This site poses a mixed chemical problem: a binder has to satisfy the backbone hydrogen bonds of an exposed beta strand while accommodating the aromatic and charged side chains around it. The target is a lactococcin 972-like bacteriocin from Plantibacter, possibly just one domain of it. Nobody measured binding here; every structure and outcome is a computed prediction.

Target: MENEMRWKRGVAIVALSTTLAVAGAGSAHAVTVNPPEGGTWSYGTDSPSRGTWSDYLHHGSRHHSLAGNASYERKSPVVNLGYWSEVSVETSLWGNYAKYNLD

Starting minibinder: MTYEEVWEELEREGRLEMVEAPNGNLVLLLRPKDGKEGIALAFDPDDPQMERVFEEAEEKDIDPDEFIEMMRKAFKV

Modelled complex:
């Protein structure tokens, strides 16, 4: 039946398209990227030591970061240029996420 | 636009990416239109509720920005 393939076809298409993204899967639970808005964003959603966390550094704008789980969200303080914003919450069974924002 | 077209366009623009976490969950990376924020959502690919969210997106003719906002609303982020 093709019905059970609709959701998984979307995921399968993404998996084929993101073959290069798998190359980093062997590292720790942290991901670090350089967003187009600038800065350095480091986050994780299942860290044994930090849980769900989000750290953001930007040299051109005030900024903050957020981490959330199924129950609640925490927002870092807004920090000045050149400082890391940092925040973490416990990882829950579902609903974990991380965000960054410019201010 | 079809679901596949929207997904491909967002990936091309660097506004959407799906990666696998070591624990088997998927992480959906989203960047809304305003250019001021980024979001990483972790979810269980076997959760039937997640399957329904993507099925709803697949059934609609929407544009890339509408897709992002629909995902944000569904995940409450």
């Amino acid at each position: 039946m093709e019905n059970e393939m609709r959701w998984k076809r979307g995921v399968a298409i993404v998996a084929l398209s993101t073959t290069l993204a798998v190359a980093g899967a062997g590292s720790a639970h942290a991901v670090t990227v350089n967003p187009p808005e600038g800065g350095t964003w480091s986050y994780g959603t299942d860290s044994p030591s930090r849980g769900t966390w989000s750290d953001y550094l930007h040299h051109g704008s005030r900024h903050h970061s957020l981490a959330g789980n199924a129950s609640y969200e925490r927002k870092s303080p807004v920090v000045n240029l050149g400082y890391w914003s940092e925040v973490s919450v416990e990882t829950s069974l579902w609903g974990n996420y991380a965000k960054y924002n410019l201010d | 636009m079809t679901y596949e077209e929207v997904w491909e366009e967002l990936e091309r623009e660097g506004r959407l990416e799906m990666v696998e976490a070591p624990n088997g969950n998927l992480v959906l990376l989203l960047r809304p239109k305003d250019g001021k924020e980024g979001i990483a959502l972790a979810f269980d690919p076997d959760d039937p509720q997640m399957e329904r969210v993507f099925e709803e997106a697949e059934e609609k003719d929407i544009d890339p920005d509408e897709f992002i906002e629909m995902m944000r609303k569904a995940f409450k982020v």

In the starting model, the binder's third strand pairs with the target through backbone hydrogen bonds, from binder Gly38, Ala40 and Ala42 to target Tyr100, Ala98 and Asn96 respectively.

## Trial 1: position 19

With valine 19 changed to threonine, the binder is predicted to bind more readily. Neither side chain keeps steady contact with the target from this spot on the first strand, so the contacts don't explain the gain. This becomes the current lead.

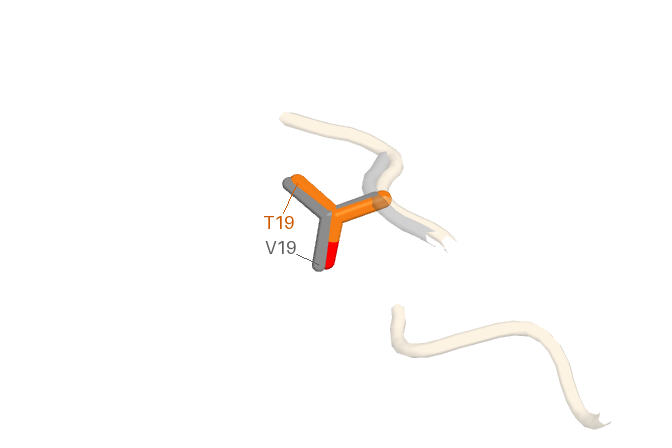
Valine 19 to threonine, old binder overlaid on the new pose, with the old side chain gray and the new orange; target residues, blue in other close-ups, are too distant to draw. Throughout, dashed lines are the polar contacts of just the one model drawn; a bond that most other predictions lack is treated as absent in the text.

## Trial 2: positions 3 and 54

Tyrosine 3 to glutamate and phenylalanine 54 to serine together make predicted affinity fall sharply. Binder Tyr3 rests against target Lys8, a contact glutamate loses. Binder Phe54 has no steady partner in the current lead, and serine only grazes target Glu4. The pose shifts, perhaps because removing two helical aromatics disturbs the binder's own packing.

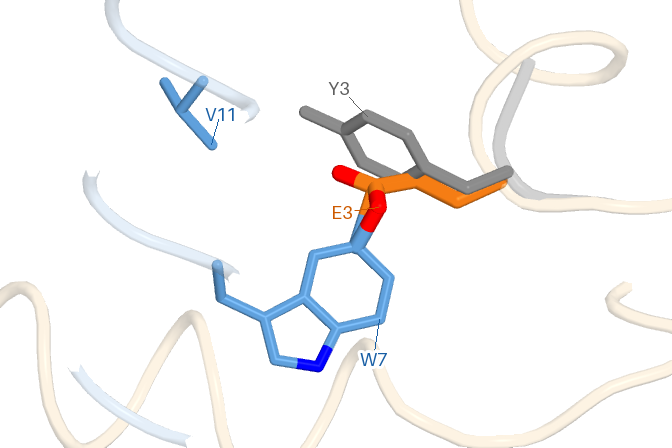
Tyrosine 3 to glutamate, old binder overlaid on the new pose, with target Trp7 and Val11.

## Trial 3: positions 22 and 39

After proline 22 to serine and isoleucine 39 to valine, the modelled interface is much less stable. The loop serine gains a hydrogen bond to target His29, and valine still meets target Lys99. However, the binder shifts and its Leu29 leaves target Tyr43. Either change could be responsible.

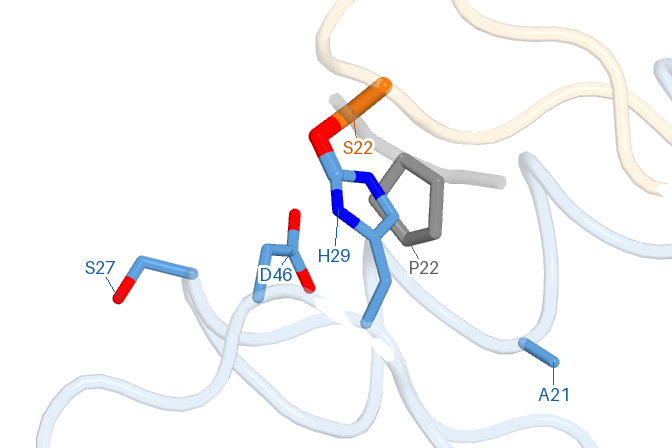
Proline 22 to serine, with target Ser27, His29 and Asp46.

## Trial 4: position 40

For the alanine 40 to leucine variant, we'd expect far weaker binding than the current lead's. Binder Ala40 tucks its methyl against target Trp41 and Tyr43. With leucine, no reliable complex emerges, which suggests too little room between the paired strands and those rings.

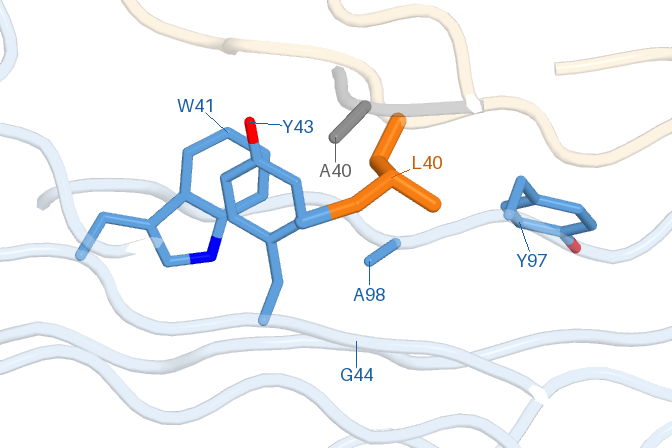
Alanine 40 to leucine, with target Trp41, Tyr43 and Ala98.

## Trial 5: positions 35 and 38

Carrying glycine 35 to tyrosine and glycine 38 to methionine, the binder is predicted to bind less readily. The loop tyrosine only brushes target Glu37, as glycine does. Methionine keeps the backbone bond to target Tyr100 and adds packing against that residue, Pro35 and Trp41. The pose moves, so the extra contact may come at the expense of fit.

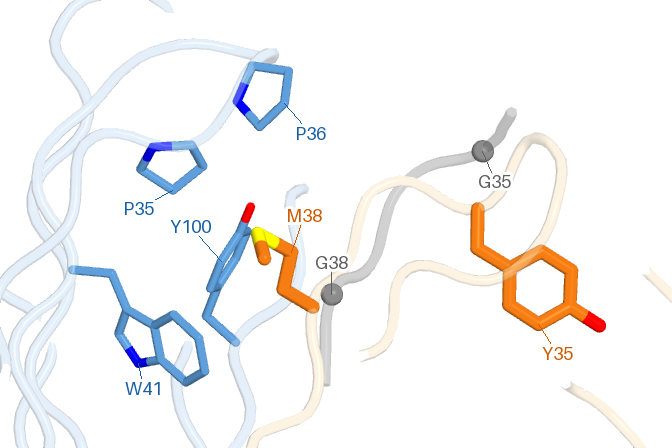
Glycine 38 to methionine and glycine 35 to tyrosine, with target Pro35, Trp41 and Tyr100.

## Trial 6: position 39

Changing isoleucine 39 to serine lowers computed affinity steeply. Binder Ile39 lies against target Lys99, whose long hydrocarbon stem suits a nonpolar neighbour. Serine hardly reaches it, and the binder shifts. Isoleucine also favors strand geometry, so both packing and shape may suffer.

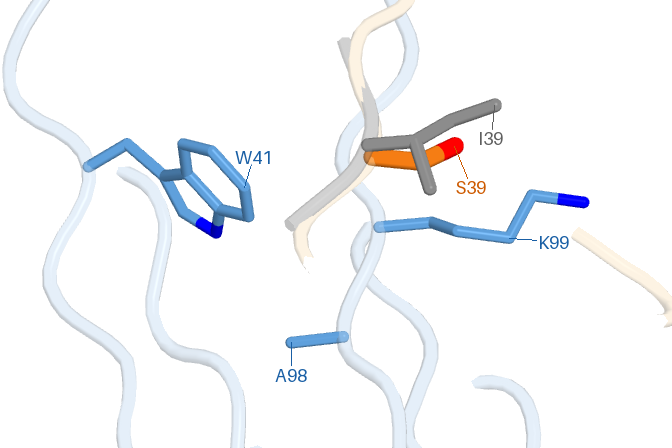
Isoleucine 39 to serine, with target Trp41, Ala98 and Lys99.

## Trial 7: position 42

The interface after alanine 42 to glutamine is predicted to be far less stable. Glutamine keeps the backbone bond to target Asn96 and adds a hydrogen bond to target Thr45, where alanine simply packs. The pose shifts, though, and fitting the longer side chain plausibly costs more than that bond returns.

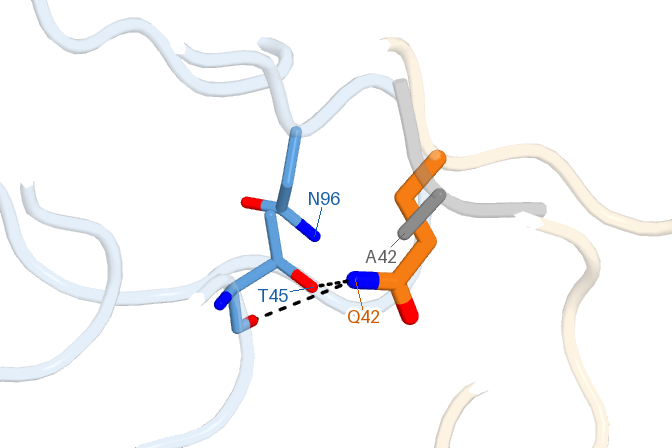
Alanine 42 to glutamine, with target Thr45 and Asn96.

## Trial 8: position 38

For glycine 38 to serine, we'd expect binding well below the current lead's. The backbone bond to target Tyr100 gives way to an unresolved pose. Serine probably crowds the target's nearby rings without the compensating packing that methionine offers.

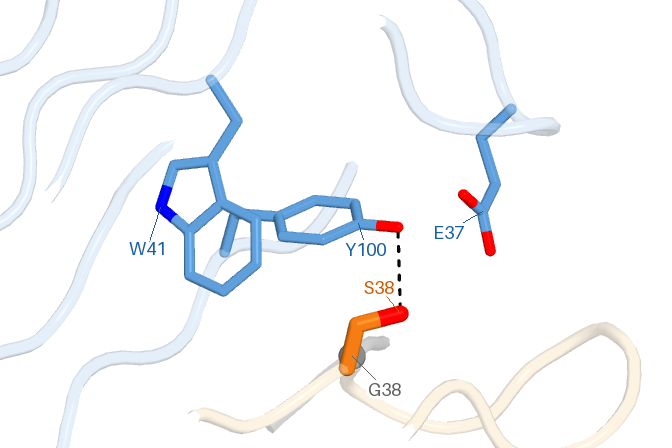
Glycine 38 to serine, with target Glu37, Trp41 and Tyr100.

## Trial 9: position 41

With leucine 41 changed to aspartate, the binder is predicted to bind much less readily. Leucine only skims target Asn96 and Tyr97, yet aspartate leaves no dependable pose. A charged residue poorly suited to strands may destabilize the binder's pairing edge itself.

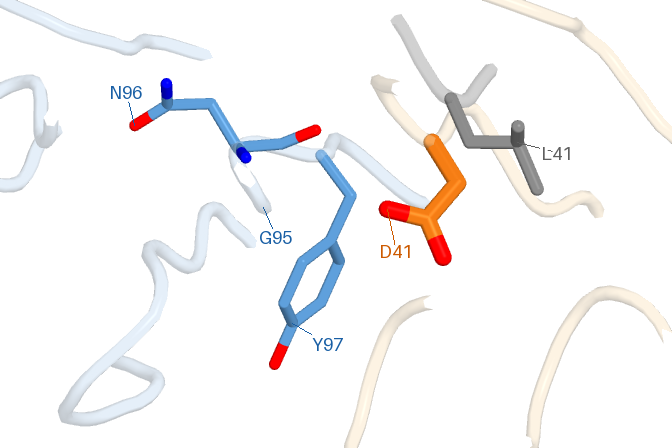
Leucine 41 to aspartate, with target Gly95, Asn96 and Tyr97.

## Trial 10: positions 21 and 26

Alanine 21 to leucine and leucine 26 to tyrosine raise predicted affinity. Neither original residue has a steady target partner. Now binder Leu21 reaches target Val31 and Thr45, while binder Tyr26 covers Val11 and Val14 on the target's helix. The pose adjusts, and binder Asn25 gains a hydrogen bond to target Asp46. Added nonpolar burial plausibly helps, though the credit can't be divided. Both changes enter the current lead.

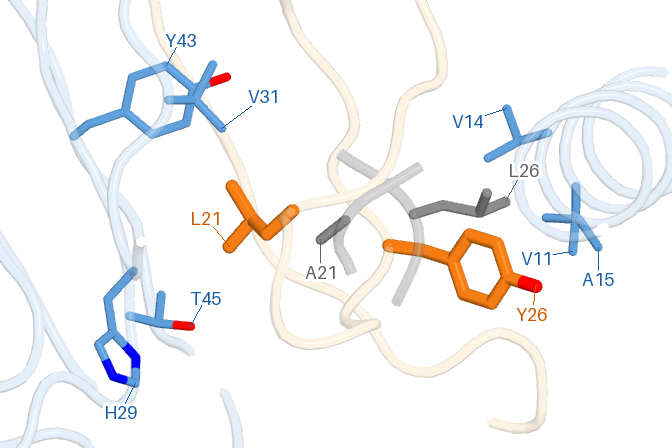
Alanine 21 to leucine and leucine 26 to tyrosine, with target Val11, Val14, Val31 and Thr45.

## Trial 11: position 26

After tyrosine 26 to isoleucine, the modelled interface is much less stable. The contacts with target Val11 and Val14 disappear, as do binder Leu21's packing on target Val31 and binder Asn25's bond to target Asp46. Hydrophobicity alone seems insufficient; branching near the backbone may suit this position poorly.

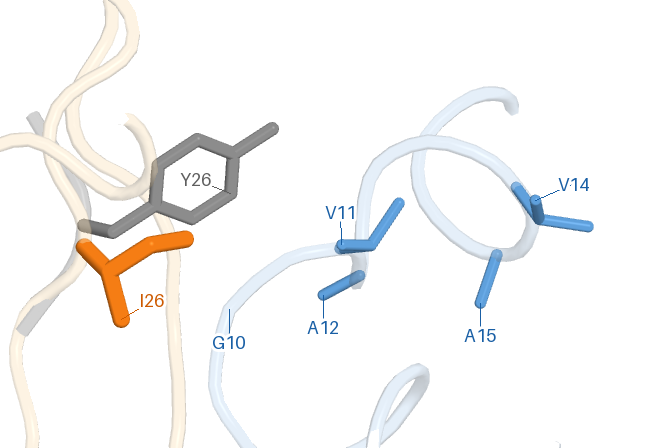
Tyrosine 26 to isoleucine, with target Val11, Val14 and Ala15.

## Trial 12: positions 7 and 72

For tryptophan 7 to histidine with arginine 72 to isoleucine, we'd expect far weaker binding than the current lead's. Binder Trp7 lies against target Arg6 and Trp7, contacts the smaller histidine loses. Removing binder Arg72 takes a positive charge away from target Lys99, but any relief is apparently outweighed.

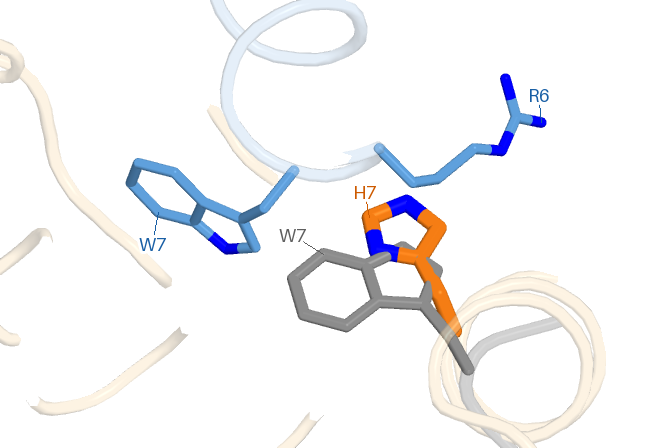
Tryptophan 7 to histidine, with target Arg6 and Trp7.

## Trial 13: positions 38 and 42

Given glycine 38 to glutamate and alanine 42 to histidine, the binder is predicted to bind far less readily. The original residues hydrogen-bond through their backbones to target Tyr100 and Asn96, whereas the variant has no convincing placement. Added bulk at either position could obstruct strand pairing.

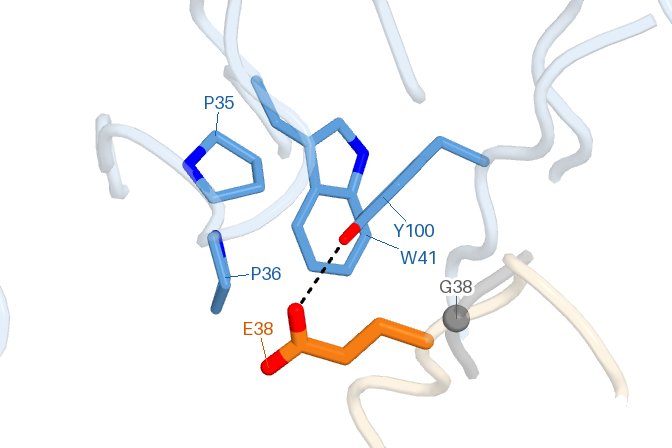
Glycine 38 to glutamate, with target Pro35, Trp41 and Tyr100.

## Trial 14: position 25

Changing asparagine 25 to histidine lowers computed affinity. The second strand loses its hydrogen bond to target Asp46, and histidine finds no steady replacement. Binder Val27 and Leu29 gain contact with target Tyr43, but binder Leu21 leaves target Val31. The compact amide probably meets the carboxylate better than a ring can.

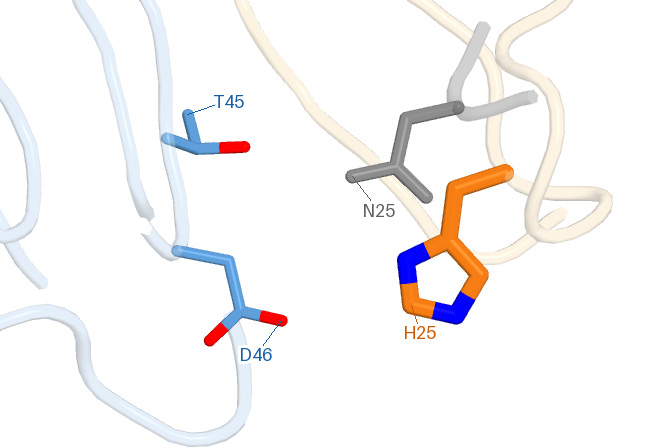
Asparagine 25 to histidine, with target Thr45 and Asp46.

## Trial 15: position 38

The interface after glycine 38 to alanine is predicted to be much less stable. One added methyl is enough to leave the complex, including the bond to target Tyr100, unresolved. As with serine, the likely problem is crowding with little packing in return.

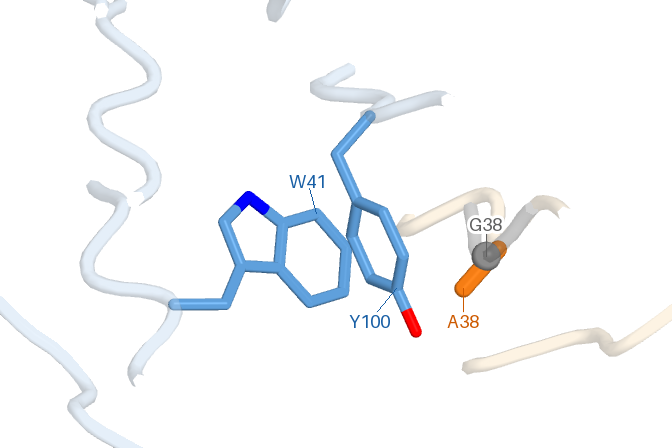
Glycine 38 to alanine, with target Trp41 and Tyr100.

## Trial 16: positions 26 and 37

For tyrosine 26 to glutamate with glutamate 37 to arginine, we'd expect stronger binding than the current lead's. Binder Arg37 keeps glutamate's packing on target Asn101 and adds a hydrogen bond to it. Binder Glu26 gives up the tyrosine's helix contacts and only grazes target Ala15, so that ring is dispensable here. The pose shifts, and the new bond may help, but neither change is isolated. Both are carried forward.

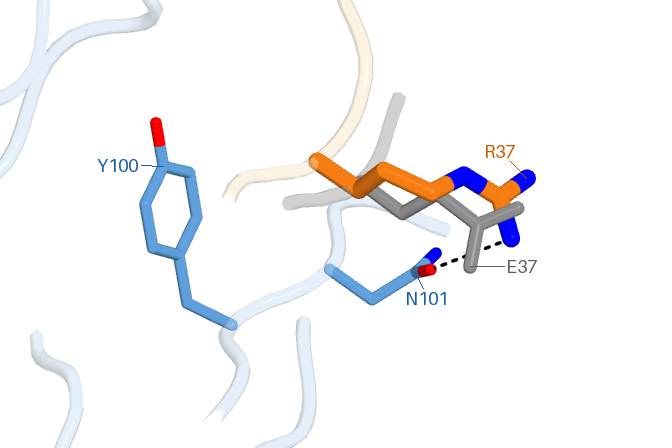
Glutamate 37 to arginine, with target Tyr100 and Asn101.

## Trial 17: positions 39 and 40

With isoleucine 39 to valine and alanine 40 to isoleucine, the binder is predicted to bind far less readily. The original pair packs against target Lys99, Trp41 and Tyr43; the variant yields no trustworthy pose. Crowding at position 40 would echo the leucine result, although valine may contribute.

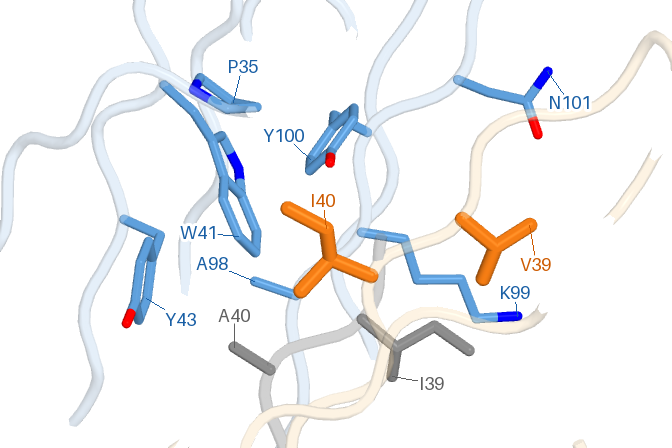
Isoleucine 39 to valine and alanine 40 to isoleucine, overlaid on the earlier pose, with target Trp41, Tyr43 and Lys99.

## Trial 18: positions 37 and 77

Arginine 37 to serine and valine 77 to tyrosine send predicted affinity down sharply. Serine still touches target Asn101 but loses the hydrogen bond. The terminal tyrosine keeps valine's packing on target Tyr97 but loses its backbone bond to target Lys99. Either loss could matter.

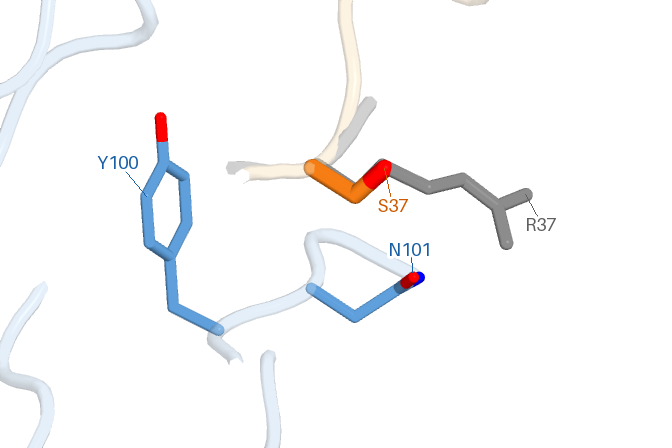
Arginine 37 to serine, with target Tyr100 and Asn101.

## What this target wants

The best design comes from trial 16 and is predicted to bind far better than the start, with a confidently modelled interface. It carries binder Thr19, Leu21, Glu26 and Arg37.

Final sequence: MTYEEVWEELEREGRLEMTELPNGNEVLLLRPKDGKRGIALAFDPDDPQMERVFEEAEEKDIDPDEFIEMMRKAFKV

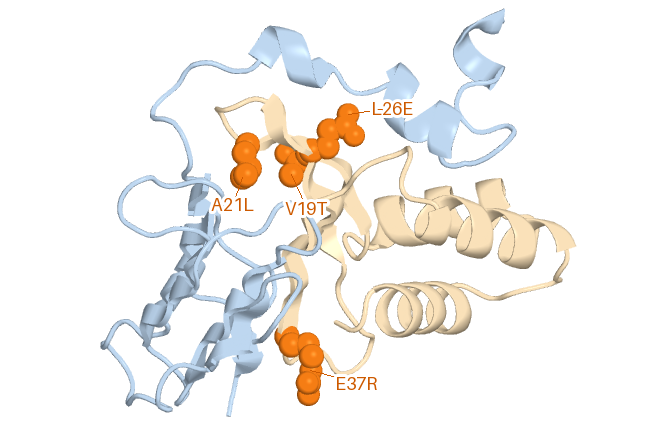
The final complex, target pale blue and binder pale orange, with side chains that differ from the start as orange spheres.

The predictions favor close backbone pairing with the target strand from Asn96 to Tyr100. On the binder, that means glycine at 38 and alanine at 40 and 42, with nonpolar Ile39 against target Lys99 and leucine kept at 41.

Around that strand, they favor binder Asn25 donating a hydrogen bond to target Asp46. With less certainty, since these were changed in pairs, they favor binder Leu21 against target Val31 and Thr45, Arg37 reaching target Asn101, Val77 beside target Tyr97, and retaining the binder's helical aromatics.

The models argue against larger side chains at binder positions 38, 40 and 42, small polar or charged ones at 39 and 41, and isoleucine at 26. An added contact is a poor bargain if it disturbs the strand pairing.